# Editing a minibinder against a bacterial acyltransferase

Our target comes from a bacterial acyltransferase: MWRGLFINWLASSPLLVNPVRASLMRLYGIRTTTNGIRPGCYFAGRDVVIGADTFVNYRCFFDGSAPIRIGKKCGIGMEVLFCTSTHIMGSATERAGHVNPQPITVGDGCWIGARSVILPGVTIGDGCVIGAGAVVNKDCAPNGMYAGVPARRVKELPVED

Our starting binder has 63 residues: GFKFSSDTSEAVRKFVDSVDAVLDSGDITEEDKEALARMANQLSEEDLEEAYRLLEELAERRQ

Predicted structure:
């Protein structure tokens, strides 16, 4: 816990070269071969996999209360929030009931727009584009563009090169 | 105090000592972060692994 706070703090430095930042994150426990993690990202837990050739832009937040898996060749926009924390809805006197963290999975080749929110339990299929500022509250079938709050499929994307 | 093995490089020793000093401080600053970042940039991945192990050992001794 204390070491995670220290590593996230040091890794936020823009003076670190990208390979050193990535090495610090791997030593913390993040499973990745990418060196493309930009400054200011925060990993609240260690159970995160980031696939090869994925880049993670500035100030993304990885909740980490349940597993987060991100595939290869993804582009993660700045300030994206991966939220795995949730609760069973409780009574009127305490709506946040028992903790119920749920994992997030992002497939290969996805482009996740800046400031989008990926909610607990969501699976985003391969080749999706998530519009900036979207709130993704449901699974996304592959090769679609999803946008809005809540995000909905707004366009079919080509599956061929 | 903490005692480095004879195998530990000077760069690793300096980095670990600097981190230990910052963690002992009651007032951790942005200047501290940037100084540590500059030191870390000079370390190989192998050196960073060794530094991390030593820092884990130091953290356990502080409990």
């Amino acid at each position: 816990m204390w070491r995670g706070l220290f590593i996230n703090w040091l890794a936020s430095s823009p003076l670190l070269v990208n390979p050193v930042r990535a090495s610090l994150m791997r030593l913390y426990g993040i499973r990745t071969t990418t060196n493309g993690i930009r400054p200011g990202c925060y990993f609240a837990g260690r159970d995160v996999v980031i696939g090869a050739d994925t880049f993670v832009n500035y100030r993304c937040f990885f909740d980490g209360s349940a597993p987060i898996r991100i595939g290869k060749k993804c582009g993660i926009g700045m300030e994206v929030l991966f939220c795995t924390s949730t609760h069973i809805m409780g009574s009127a006197t305490e709506r946040a009931g028992h903790v119920n963290p749920q994992p997030i999975t992002v497939g290969d080749g996805c482009w996740i727009g800046a400031r989008s929110v990926i909610l607990p339990g969501v699976t985003i299929g391969d080749g999706c584009v998530i519009g900036a500022g979207a709130v993704v509250n449901k699974d996304c079938a592959p090769n679609g563009m999803y946008a809005g709050v809540p995000a909905r499929r707004v366009k079919e994307l080509p599956v061929e090169d | 105090g903490f005692k480095f093995s004879s195998d530990t490089s000077e760069a690793v020793r300096k980095f670990v000592d600097s981190v230990d000093a910052v963690l002992d401080s009651g007032d951790i600053t942005e200047e501290d972060k940037e100084a540590l970042a500059r030191m870390a940039n000079q370390l190989s991945e192998e050196d960073l692994e060794e530094a991390y192990r030593l820092l884990e050992e130091l953290a356990e001794r502080r409990q």

The site lies near the beginning of the target sequence. One helical stretch presents W2, F6, W9 and L10, with a charged R3 among them. A loop carrying S13, L15, L16 and V17 follows, and then another helical stretch offers V20, S23, L24, R26 and L27. The binder meets this largely hydrophobic surface with three helices and a connecting loop.

Every structure and binding effect we discuss is computed rather than measured. Each step edits the baseline, meaning the best design so far, and is judged against it.

## Step 1: R38→G, N41→Q, L48→K

In binder helix 2, R38 grazes target L15, while N41 rests against target L16 and V17 and hydrogen-bonds to the backbone of L15 and V17. In helix 3, L48 lightly brushes target V20, S23, L24 and L27.

We examine binding for this variant, and the prediction is a large loss. No reliable pose emerges, so we have no new contacts to read. Glycine may loosen the helix, glutamine may overshoot the backbone groups, and lysine brings charge to an oily patch, but we cannot separate these effects.

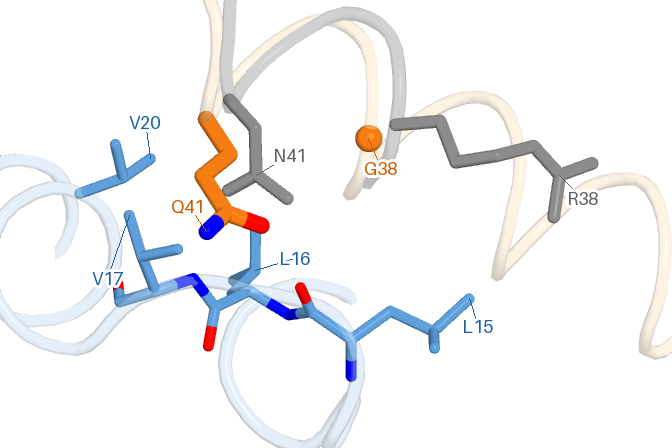
N41→Q and R38→G are overlaid on the earlier pose near target L15, L16, V17 and V20, with old side chains gray, new ones orange and target residues blue. Each close-up shows one of several predicted models, with close polar atoms joined by dashes; the description keeps to bonds found in a majority of the models.

## Step 2: A40→Q, E45→S

Binder A40, in helix 2, just reaches target L16 and V20. E45, in helix 3, lies against target S23 and forms a salt bridge with R26.

This pair falls far below the baseline in predicted binding, again without a trustworthy pose. Serine cannot form the salt bridge, and glutamine may be too large and polar for the space beside alanine. Either could be responsible.

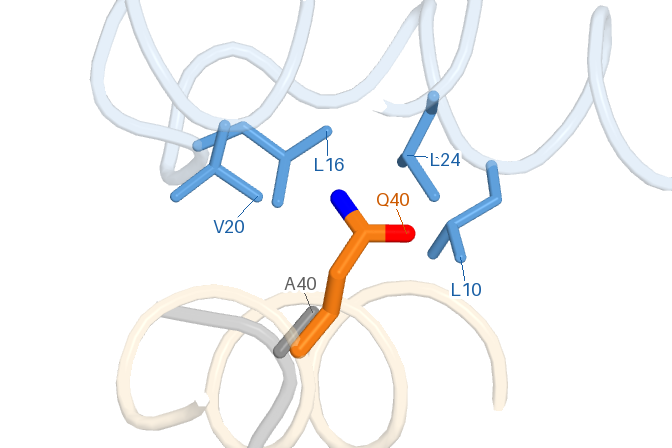
A40→Q is overlaid on the earlier pose, with target L10, L16, V20 and L24.

## Step 3: D32→N

Binder D32, in helix 2, makes only glancing contact with target W9.

Our model suggests that this edit improves recognition of the target, and it enters the baseline. N32 now settles against W9, as does binder V22. Farther away, binder Y52 gains a hydrogen bond to the backbone of target L27 and loses contact with I7. Asparagine keeps roughly the shape of aspartate without the charge, which probably makes it easier to bury beside an aromatic ring.

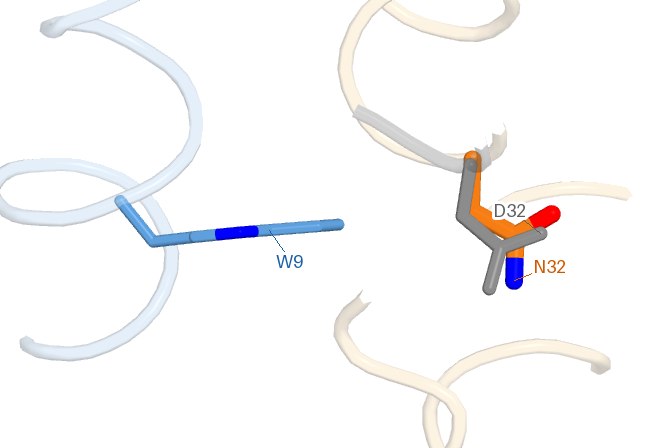
D32→N is shown beside target W9.

## Step 4: L48→F

We return to binder L48 and its light contact with target V20, S23, L24 and L27.

When we examine binding, the computed result is a large loss. Yet F48 presses more closely on all four residues. Along binder helix 3, though, E49 loses target L27, E56 loses target W2, and E45 trades packing against target S23 for a hydrogen bond. The ring may be wedging the helix out of position, so closer contact in one place costs contact in others.

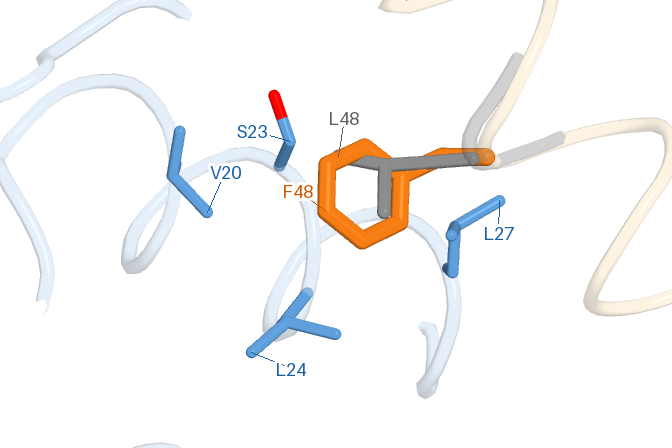
L48→F is shown with target V20, S23, L24 and L27.

## Step 5: V19→F, Y52→L

Binder V19, in helix 1, touches target F6. Y52, in helix 3, spans target W2, R3 and L27, hydrogen-bonding to R3 and to the backbone of L27.

In predicted standing, this pair roughly matches the baseline, which we keep. F19 still meets F6, while L52 retains only L27. Meanwhile, binder I28 reaches target F6, and binder E45 and E56 gain hydrogen bonds to target S23 and W2. These gains may offset what the tyrosine supplied.

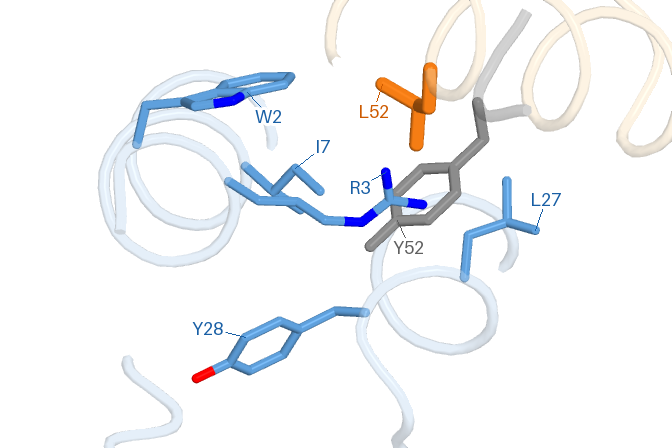
Y52→L is shown with target W2, R3, I7, L27 and Y28.

## Step 6: L43→Q, E45→Q

Binder L43, in the loop before helix 3, skims target V20. E45 sits against target S23 and pairs with R26.

Our model suggests that these edits hinder recognition. Q43 has no lasting target contact, and Q45 only brushes S23, with the salt bridge gone. Glutamine is about the size of glutamate, so the missing charge is a plausible cause, although losing the leucine may also matter.

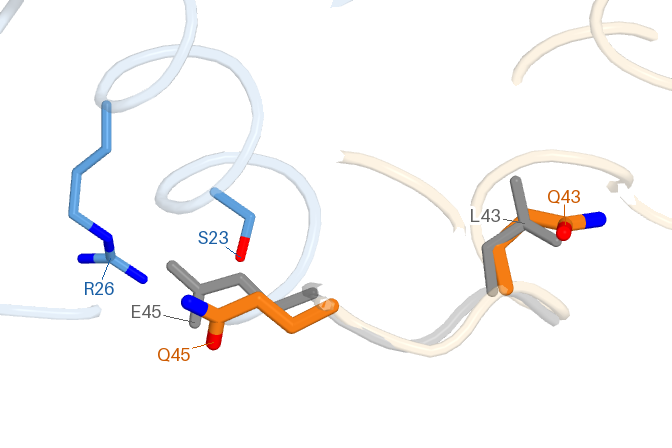
E45→Q and L43→Q are shown with target S23 and R26.

## Step 7: E45→T, E56→L

Both binder glutamates lie in helix 3. E45 contacts target S23 and pairs with R26, while E56 contacts target W2 and pairs with R3.

Tested for binding in the model, the variant comes out worse than the baseline. T45 hardly reaches S23, and L56 leans on R3 without balancing its charge. Binder Y52 and L55 also let go of target W2. With both salt bridges removed, the helix is probably less well anchored.

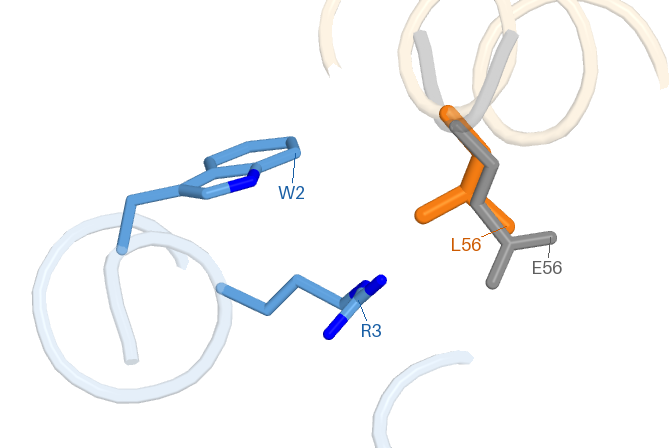
E56→L is shown with target W2 and R3.

## Step 8: V19→A, E56→D, A59→M

Binder V19 touches target F6. Toward the end of helix 3, E56 and A59 both touch target W2, and E56 forms its salt bridge with R3.

This set outperforms the baseline in predicted binding, and all three edits carry forward. Each new residue keeps its predecessor's partners, including the salt bridge. Elsewhere, binder L36 gains target F6, E45 hydrogen-bonds to target S23, and Y52 regains target I7 while giving up its bond to the L27 backbone. Methionine may cover the W2 ring better, and alanine may leave more room around F6, but we cannot credit any one edit.

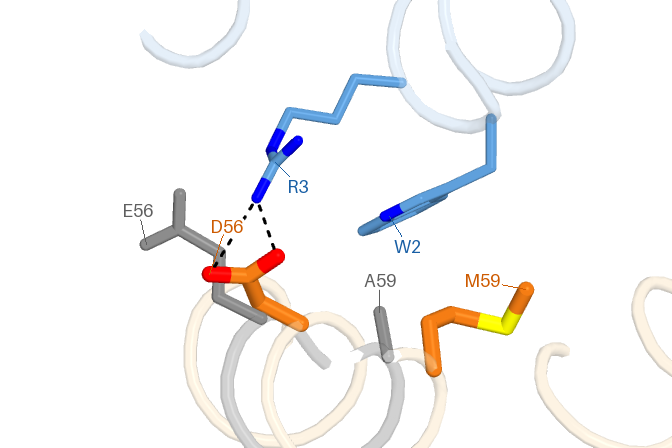
E56→D and A59→M are shown with target W2 and R3.

## Step 9: L36→S

Binder L36, in helix 2, nestles against target F6 and W9.

Our model suggests that serine here severely impairs recognition. S36 loses F6 and only grazes target W9 and L10. New contacts elsewhere, including binder F15 with target F6, do not make up for it. Since this is a single edit, we can point to position 36: a small polar group probably leaves a gap where leucine fitted against two aromatic rings.

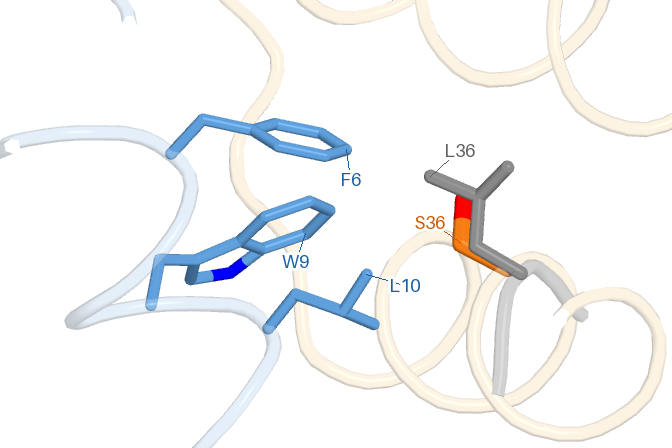
L36→S is shown with target F6, W9 and L10.

## Step 10: N41→G

Binder N41 lies against target L16 and V17 and hydrogen-bonds to the backbone of L15 and V17.

We examine binding and find a predicted loss. G41 has only faint contact with target L16 and V20, and binder E45 loses its hydrogen bond to target S23. The asparagine amide seems well placed to satisfy the loop's exposed backbone. Glycine cannot do that, and it may also make the helix more flexible.

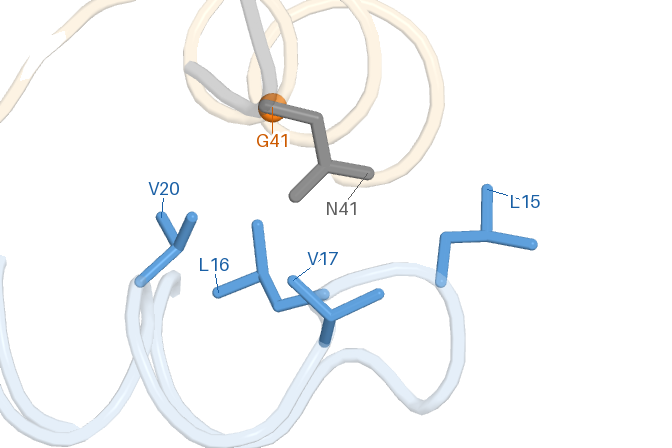
N41→G is shown with target L15, L16, V17 and V20.

## Step 11: L36→K, M59→F

Binder L36 sits against target F6 and W9, and M59 against target W2.

The computed standing of this pair is far below the baseline. F59 keeps W2, but K36 loses both rings and merely brushes target L10. Given the serine result, position 36 is the likelier cause, since neither a small polar side chain nor a long charged one preserves the leucine's packing.

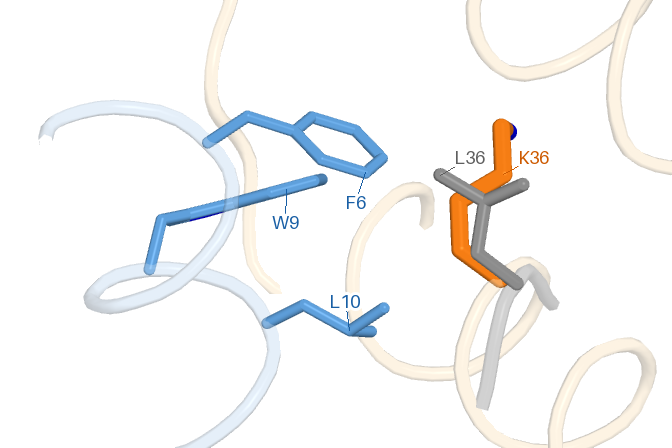
L36→K is shown with target F6, W9 and L10.

## Step 12: A19→G, L55→D

Binder A19 contacts target F6, and L55, in helix 3, contacts target W2.

Our model suggests that these edits greatly weaken recognition. G19 scarcely reaches F6, D55 has no persistent target contact, and binder M59 also loses W2. Aspartate probably disrupts the nonpolar cover over that tryptophan, while glycine removes a methyl group and may destabilize helix 1. Both could contribute.

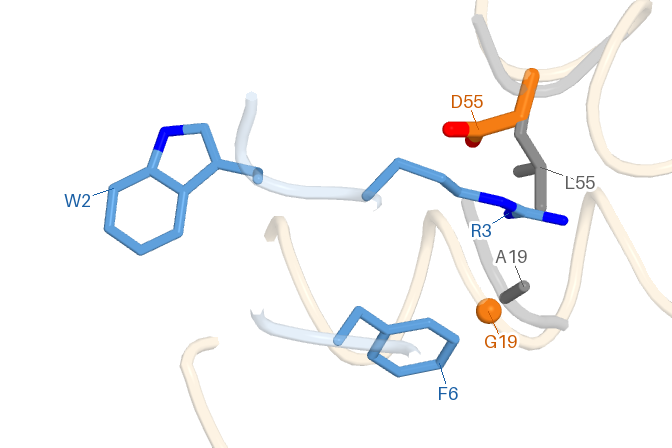
L55→D and A19→G are shown with target W2, R3 and F6.

## Step 13: V22→T, K33→R

Binder V22, in helix 1, touches target W9. K33, in helix 2, runs along target W9, L10 and S13 and hydrogen-bonds to S12.

Predicted binding comes out about level, so the baseline stays. T22 and R33 reproduce the old contacts. That is reasonable chemistry, because threonine has valine's branched shape, and arginine, like lysine, offers a long stem with a hydrogen-bonding tip.

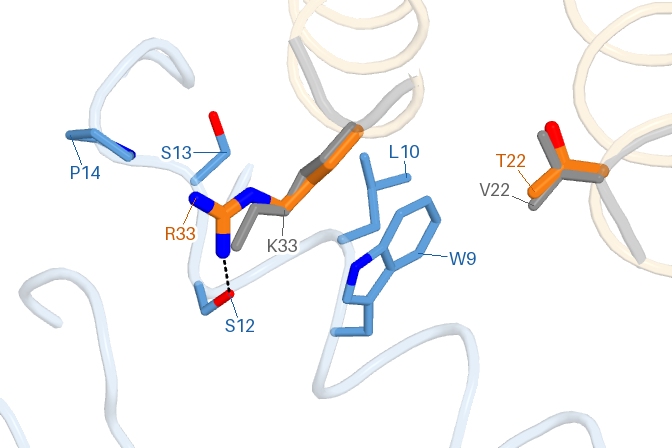
K33→R and V22→T are shown with target W9, L10, S12, S13 and P14.

## Step 14: I28→F, T29→S

Both positions lie in the loop between binder helices 1 and 2. I28 rests on target W9, and T29 just brushes it.

This pair outperforms the baseline in the prediction, and we carry both edits forward. F28 spreads across target L5, F6 and W9, and its backbone hydrogen-bonds to W9. S29 remains marginal. The broader aromatic contact is an appealing explanation, although serine could help by changing how the loop sits.

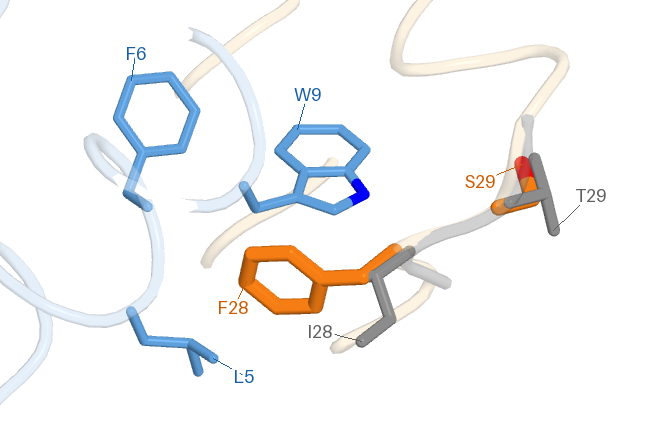
I28→F and T29→S are shown with target L5, F6 and W9.

## Step 15: E34→A, Y52→M

Binder E34, in helix 2, lies against target L15. Y52 now contacts target W2, R3, I7 and L27, with a hydrogen bond to R3.

Our model suggests that recognition is essentially unchanged, and we retain the baseline. A34 hardly touches L15, M52 keeps only W2 and R3, and binder F28 slips off target L5 and F6. In exchange, binder F15 meets target F6, L48 meets target L24, and D56 hydrogen-bonds to target W2. The interface seems able to redistribute its contacts.

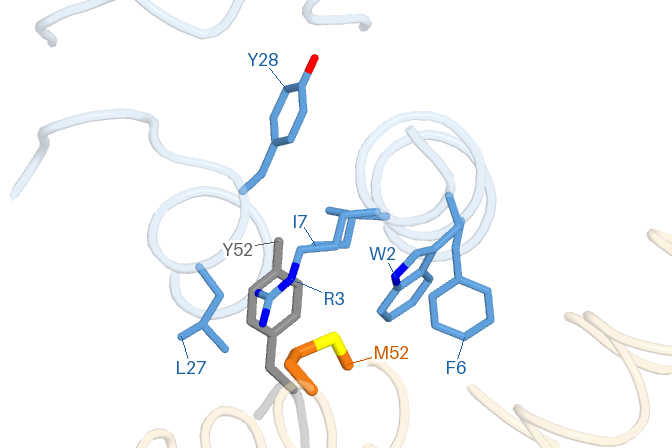
Y52→M is shown with target W2, R3, F6, I7, L27 and Y28.

## Step 16: S25→T, Y52→M

Binder S25, in helix 1, has no stable contact with the target. Y52 again starts against target W2, R3, I7 and L27.

Examining binding, we get predicted parity, and the baseline stands. T25 stays out of contact, while M52 holds W2, R3 and L27. Binder F15, L48 and D56 make the same gains as in the previous step. Together with the leucine variant, this suggests that tyrosine's hydroxyl is dispensable here.

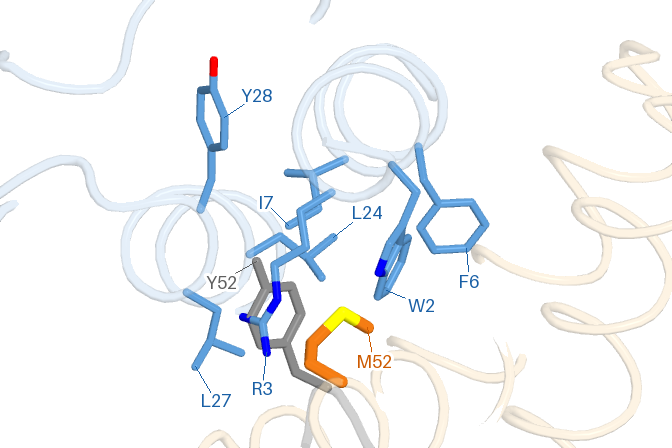
Y52→M is shown with target W2, R3, F6, I7, L24, L27 and Y28.

## Step 17: F28→W, L48→Y

Binder F28 covers target L5, F6 and W9, with a backbone hydrogen bond to W9. L48 lightly meets target V20, S23, L24 and L27.

This pair falls far short of the baseline in predicted binding. W28 preserves the phenylalanine's contacts, and Y48 presses on V20, S23 and L24. However, binder N32 loses target W9, E45 loses its packing against target S23, and E49 loses target L27. The echo of L48→F suggests crowding at position 48, though the larger tryptophan may share the blame.

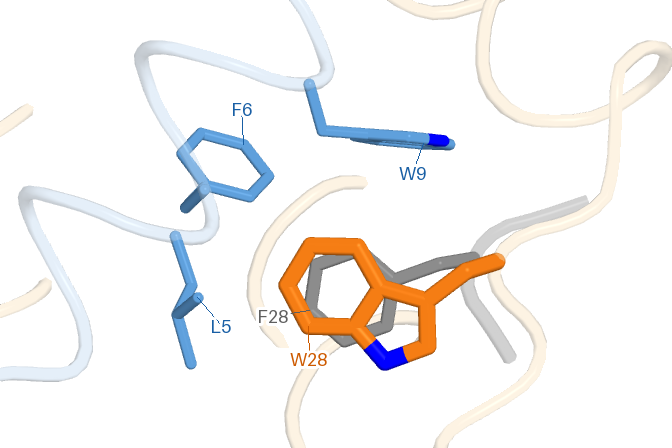
F28→W is shown with target L5, F6 and W9.

## The design with V19→A, I28→F, T29→S, D32→N, E56→D and A59→M

The best design is the baseline from step 14: GFKFSSDTSEAVRKFVDSADAVLDSGDFSEENKEALARMANQLSEEDLEEAYRLLDELMERRQ

Its predicted binding is far better than that of the starting design, and its interface is modelled with confidence.

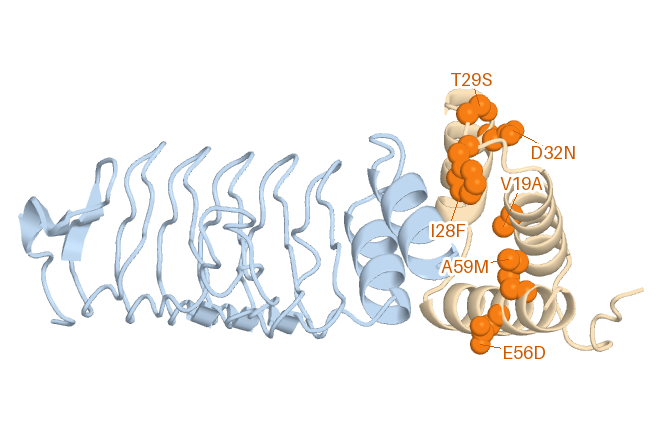
The whole final complex shows the target in pale blue and the binder in pale orange, with side chains that differ from the start as orange spheres.

So what does this target want? The predictions favor nonpolar cover for its exposed aromatic rings. Around target F6 and W9, that means leucine at binder position 36, phenylalanine at 28, a small alanine at 19 and neutral asparagine at 32. Around target W2, it means leucine at 55 and methionine at 59. The evidence is most direct for 32 and 36, which are each tested alone.

They also favor well-placed polar groups: asparagine at binder position 41 for the target's loop backbone, and a long hydrogen-bonding side chain at 33 for target S12. Acids at 45 and 56 pair with target R26 and R3, although their support comes from combined edits. Position 52 appears to accept tyrosine, leucine or methionine.

The predictions argue against polar or charged residues at binder position 36, glycine at 41 and, less directly, aspartate at 55 or removal of the salt bridges. They also favor keeping leucine at 48, where aromatic rings make closer contact in designs expected to bind far worse.